# Mutations in a minibinder against CutA

The target is the cation tolerance protein CutA from Gemmatimonadota. Its binding site spans helices, strands and loops, mixing acidic side chains with prolines and aromatic rings.

Target sequence: MPQQAEASTLLVLTTLPDGETARTMLRMLLERHLVACGTVLEGVTSVYRWEGTIEEAREVQVLLKTSSGRWEALRDAVEELHPYDVPELLALPVTTGLPAYLAWVGRETQLEGKSG

Starting 66-residue minibinder: NSPAEAERVYRETKAILRRLLSNSKPGHGKMTKRSLYRYLKLVFAEADVTDEEFERIFDAAWEAVQ

Computed backbone of the complex, before any changes:
Amino acid sequence: MPQQAEASTLLVLTTLPDGETARTMLRMLLERHLVACGTVLEGVTSVYRWEGTIEEAREVQVLLKTSSGRWEALRDAVEELHPYDVPELLALPVTTGLPAYLAWVGRETQLEGKSG
Amino acid sequence: NSPAEAERVYRETKAILRRLLSNSKPGHGKMTKRSLYRYLKLVFAEADVTDEEFERIFDAAWEAVQ
């Protein structure tokens, strides 16, 4: 079934400098109904090339769950809220999952259920 | 008209900047004065300080942690 033609769930990846910052950003995103939840993975080391040098940094990996219809609003909010100048922000489509969980993600990220 | 609120915002801004910038590790390159200003302005958006007042507070805190 071509379920990709309708709203679907996105798994969104972004890294942050520490857990306090990650939780602060998550609260703001949740308050705006831009994500259904976020998982914070502490103790992560990122290795990357920066201005010609390979560097390492301790970071926090955040996994966000949202609906595809919210992507552009989420992207814009993260660009506003994120303490990095150019943050990691990658969206991966969720091809399948527990139906009740996917439905819950959709419900928590709906904006228009109040007036419209 | 809230000197106590401005002092609180200054103290907390300074503490956050020290935490994020105390590492001389590679991660500092991803954070700039501009991106941290934007972030902290939103962290304190509901504080009783004006935009102009927050800009002065941030600049003072930034200089204090250099």

No binding measurements enter this document; all structures and outcomes are predicted.

Initially, the binder's first helix meets target Pro17, Asp18 and Glu20, its loop lies along target Tyr84 and Asp85, and its second helix reaches target residues 79 to 83. Each candidate is made from and compared with the incumbent, the best design so far.

## V43I

From what the model says, V43I likely has little effect on binding. On the second helix, either side chain only grazes target Thr24 and Met28, so the extra methyl group appears to add nothing. The starting design stays.

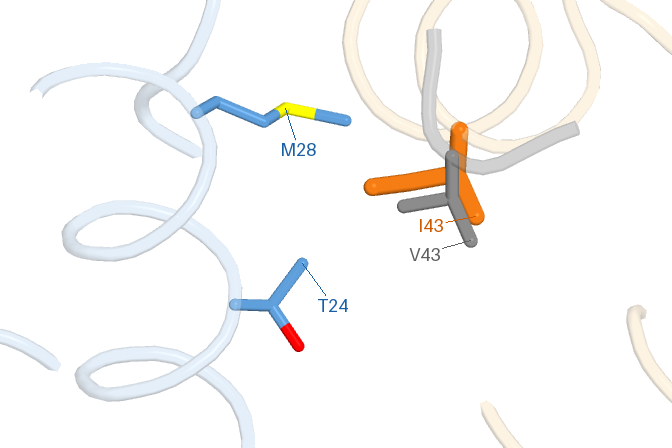
V43I beside target Thr24 and Met28, with the old side chain gray, the new one orange and target residues blue. The close-ups each come from a single predicted structure, whose polar contacts are dashed; the description keeps to bonds found in a majority of the models.

## L36A

Our model suggests that L36A hinders recognition of the target. Binder Leu36, on the second helix, only brushes target Pro83, yet the candidate has no reliable binding mode and is dropped. So faint a contact hardly explains this; leucine may support the binder's fold.

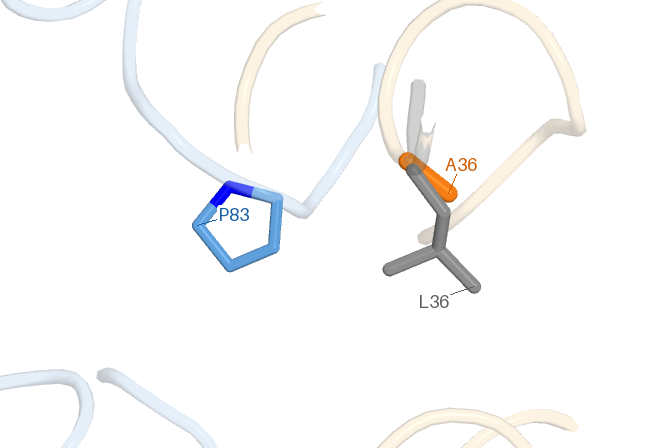
L36A beside target Pro83.

## M31Q and S35R

Following M31Q and S35R, the target is expected to be bound far worse than by the incumbent. Binder Met31 in the loop rests on target Tyr84, and binder Ser35 hydrogen-bonds to the backbone of target Pro83. The candidate cannot be placed confidently, perhaps through lost nonpolar packing or crowding by arginine. Neither mutation is kept.

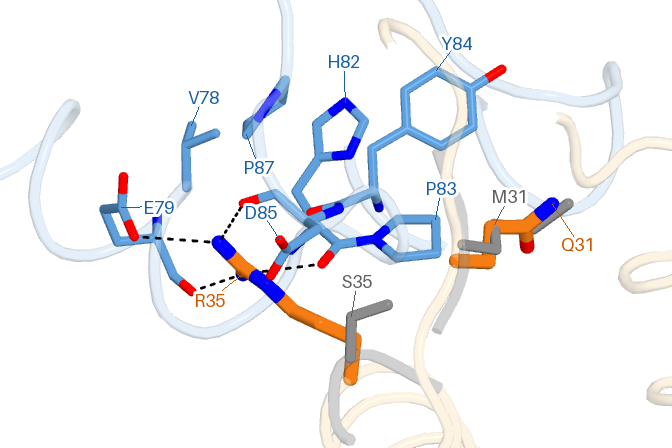
M31Q and S35R near target Pro83, Tyr84 and Asp85.

## R38D

The predicted effect of R38D is to weaken binding. On the second helix, binder Arg38 hydrogen-bonds to the backbone of target Glu79 and lies against target Glu80. Aspartate is shorter and probably repelled by these acids. No dependable complex emerges, and arginine stays.

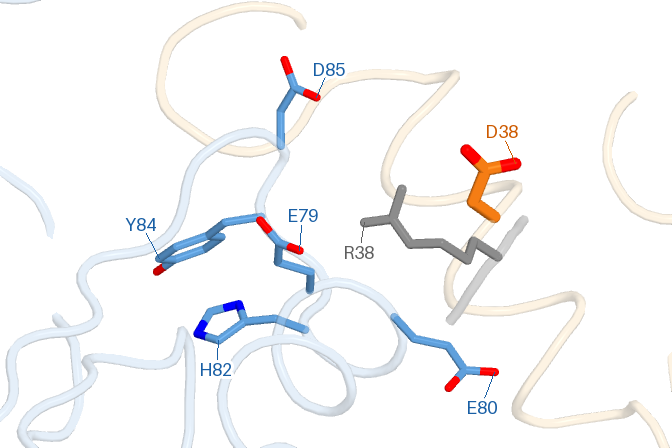
R38D near target Glu79 and Glu80.

## L42Q

The L42Q candidate is predicted to associate more readily than the incumbent. Like leucine, this second-helix glutamine contacts target Glu80 and Leu81, while binder Tyr39 gains contact with target His82. An amide plausibly suits this partly charged edge better. The candidate becomes the incumbent.

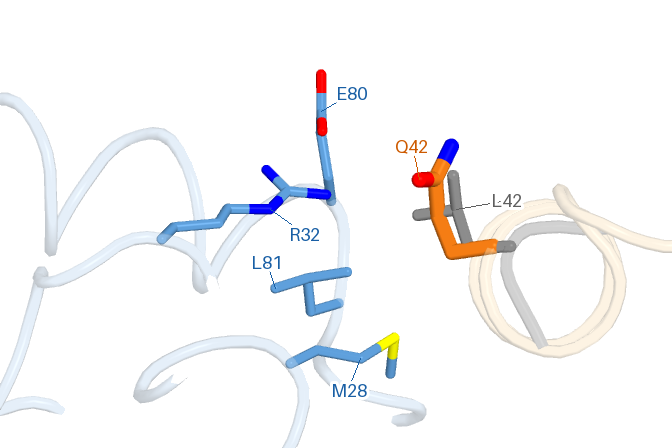
L42Q among target Met28, Arg32, Glu80 and Leu81.

## K30H and R38W

Predicted affinity after K30H and R38W is reduced. In the loop, binder Lys30 forms a salt bridge with target Glu59 and lies against target Tyr48 and Tyr84. Histidine exchanges these for target Trp50, keeping the backbone bond to target Asp85. Tryptophan forfeits binder Arg38's hydrogen bonds. Either loss could matter, and both mutations are discarded.

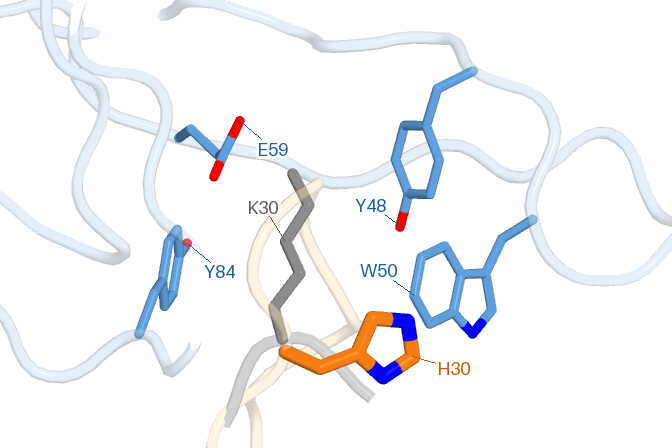
K30H with target Tyr48, Trp50, Glu59 and Tyr84.

## R19T and K30M

According to the model, R19T with K30M likely diminishes binding. On the first helix, binder Arg19 pairs with target Asp18 and Glu20, whereas threonine scarcely reaches the former. Methionine meets target Trp50 but loses the salt bridge to target Glu59. Removing positive charges probably outweighs new contacts from binder Lys25 and His28. The incumbent stands.

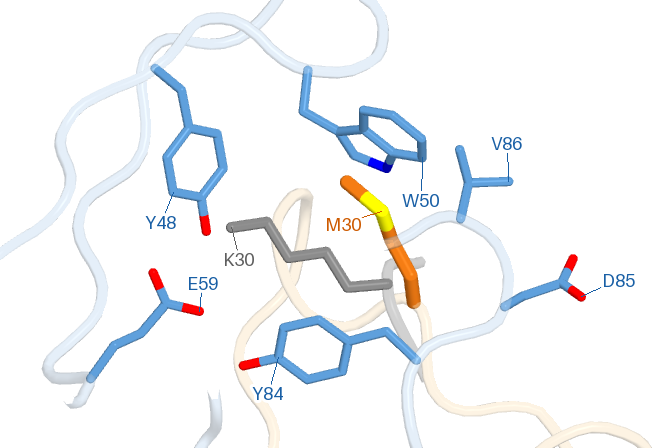
K30M with target Tyr48, Trp50, Glu59 and Asp85.

## P26N and G29M

Our model suggests that P26N with G29M leaves recognition about the same. In the binder's loop, position 26 loses its backbone hydrogen bond to target Tyr48, while methionine settles against target Trp50 and Glu55. Loss and gain may cancel, and neither mutation is retained.

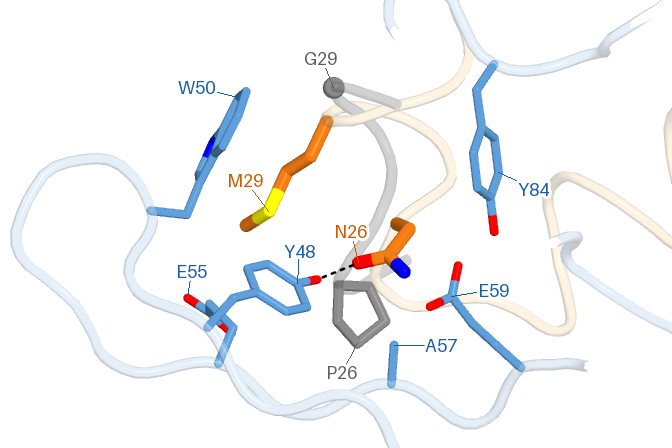
P26N and G29M near target Tyr48, Trp50 and Glu55, with the old binder laid onto the new pose.

## K30M and L36V

Following K30M and L36V, the target is expected to be bound less well. Methionine keeps only the backbone bond to target Asp85, while valine, like leucine, just skims target Pro83. Binder Arg38 and Tyr39 also lose contacts. The missing charge is a plausible cause, though not isolated. The incumbent stays.

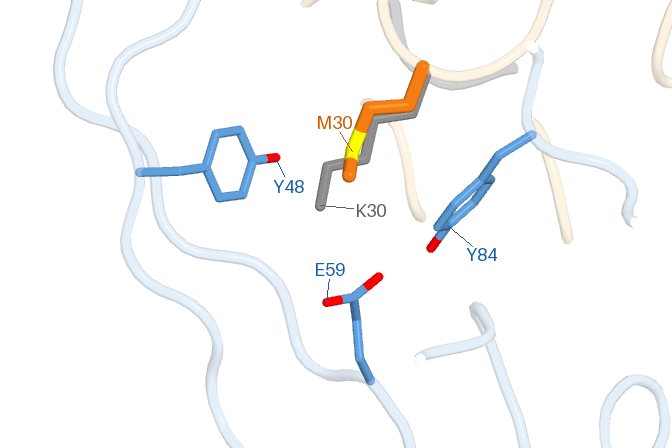
K30M with target Tyr48, Glu59 and Tyr84.

## N23K and K30R

What N23K and K30R do to modelled binding is strengthen it. On the first helix, lysine reaches target Pro17 and Asp18, where asparagine has no lasting contact. Binder position 30 moves its salt bridge from target Glu59 to target Asp85, and binder His28 picks up target Tyr48 and Glu59. Both positive side chains appear to suit their acidic surroundings, and both are carried forward.

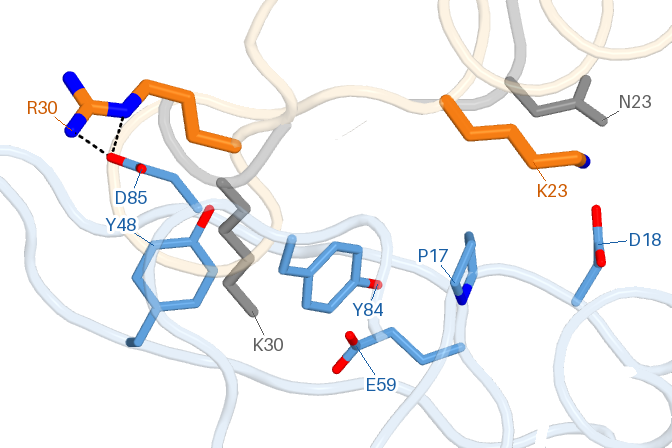
N23K and K30R with target Pro17, Asp18, Glu59 and Asp85.

## L20A and T32L

The candidate with L20A and T32L is predicted to associate far less readily. Binder Leu20, on the first helix, covers target Pro17, and binder Thr32, in the loop, adjoins target Asp85. Shrinking the first or making the second bulky and nonpolar could explain why no convincing complex forms. Both mutations are dropped.

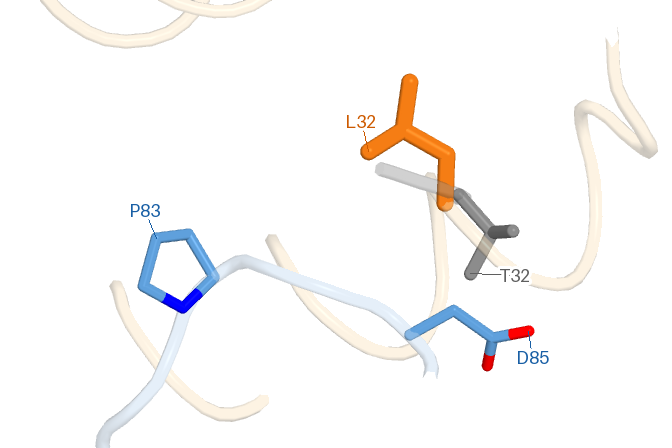
T32L near target Pro83 and Asp85, with the candidate laid onto the earlier design's pose.

## R30E and V43A

Computed affinity after R30E and V43A is reduced. Glutamate keeps the backbone bond to target Asp85 but loses the salt bridge, while alanine remains marginal to the interface. Binder Glu46 also approaches target Glu31. Poorer charge matching is the likely cost, and the incumbent holds.

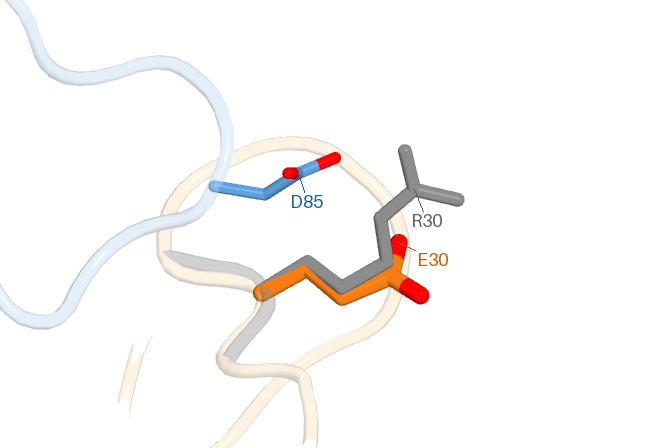
R30E beside target Asp85.

## P26I and R30A

From what the model says, P26I with R30A likely diminishes binding. Isoleucine trades a backbone hydrogen bond to target Tyr48 for contact with target Tyr84. Alanine retains only the backbone bond to target Asp85. The new packing apparently fails to offset these polar losses, so neither mutation is kept.

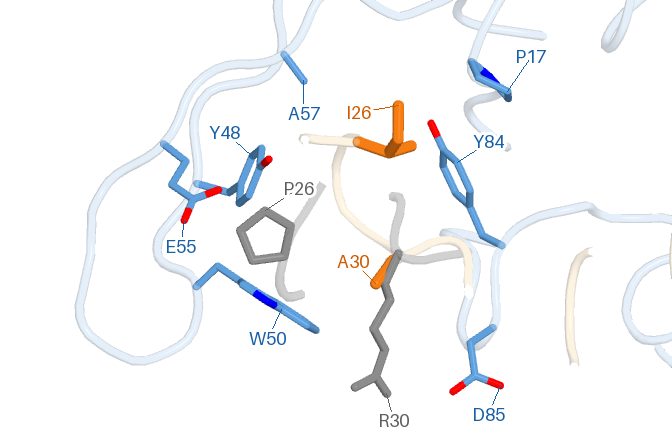
P26I and R30A with target Tyr48, Tyr84 and Asp85.

## L20E and K23H

Our model suggests that L20E with K23H greatly hinders recognition. Binder Leu20 and Lys23 both lean on target Pro17, and without them the binder's placement is uncertain. Lost nonpolar contact and a more negative surface near target Asp18 may both contribute. The candidate is set aside.

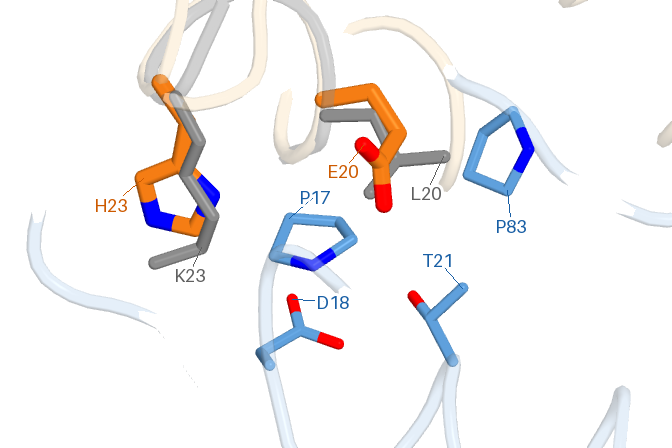
L20E and K23H near target Pro17 and Asp18, with the candidate laid onto the earlier design's pose.

## R19H and P26L

Following R19H and P26L, the target is expected to be bound worse than by the incumbent. Histidine hydrogen-bonds to target Asp18 but lacks arginine's salt bridges, and leucine finds no stable partner. Binder His28 also releases target Tyr48 and Glu59, suggesting a shifted loop. The incumbent remains.

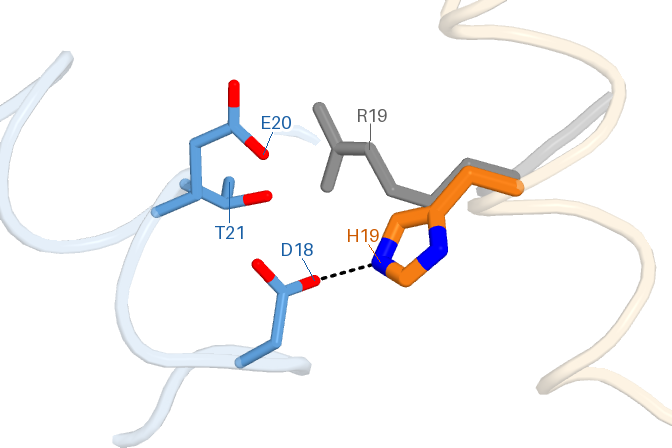
R19H with target Asp18, Glu20 and Thr21.

## H28P and V43I

The predicted effect of H28P and V43I is to strengthen binding. Proline gives up histidine's hydrogen bonds but fits against target Trp50 and Val86, bonding backbone to backbone with the latter. Binder Lys25 takes over target Tyr48 and forms a salt bridge with target Glu59.

Isoleucine still only grazes the target, and V43I alone is neutral in the starting design. Proline is therefore the likelier contributor, perhaps by stiffening the loop. Both mutations are kept.

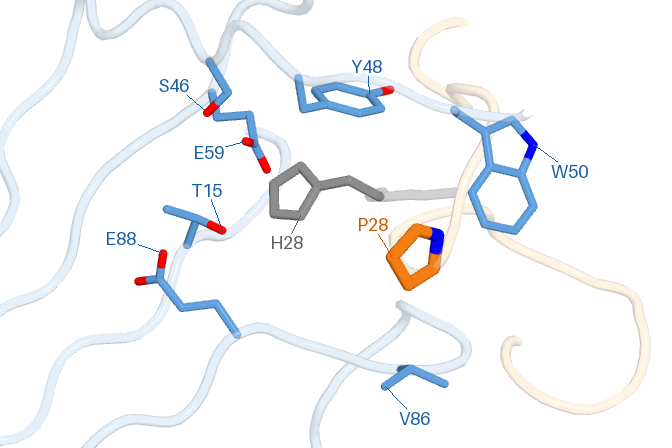
H28P with target Tyr48, Trp50, Glu59 and Val86.

## The resulting design

The best design carries N23K, H28P, K30R, L42Q and V43I. It is predicted to bind far better than the starting design, with a confidently modelled interface.

Final sequence: NSPAEAERVYRETKAILRRLLSKSKPGPGRMTKRSLYRYLKQIFAEADVTDEEFERIFDAAWEAVQ

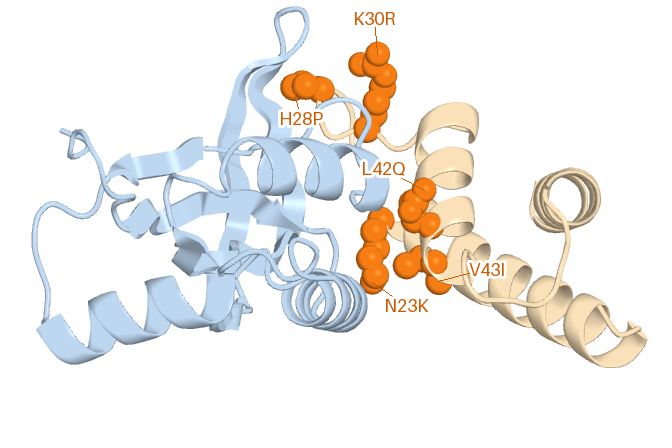
The final complex, with the target pale blue, the binder pale orange and side chains that differ from the start as orange spheres.

## What the predictions favor

On the binder's first helix, the predictions favor long, positive side chains at 19 and 23 near target Asp18, with leucine at 20 against target Pro17. In the loop, they favor a positive residue at 30 beside target Asp85, lysine at 25 for target Glu59, and prolines at 26 and 28 against target Trp50. Much of this evidence comes from paired mutations, so individual contributions are inferred.

Around target Pro83 and Tyr84, the preferred binder keeps nonpolar Met31 and Leu36, small polar Thr32 and Ser35, and Arg38 for hydrogen bonds to the target backbone. Glutamine is preferred to leucine at binder position 42. Binder Arg34 and Tyr39 also make contacts, but neither is varied.

The predictions argue against removing or reversing positive charge at binder positions 19, 30 and 38, shrinking the leucines at 20 and 36, and adding bulk at 32 or 35.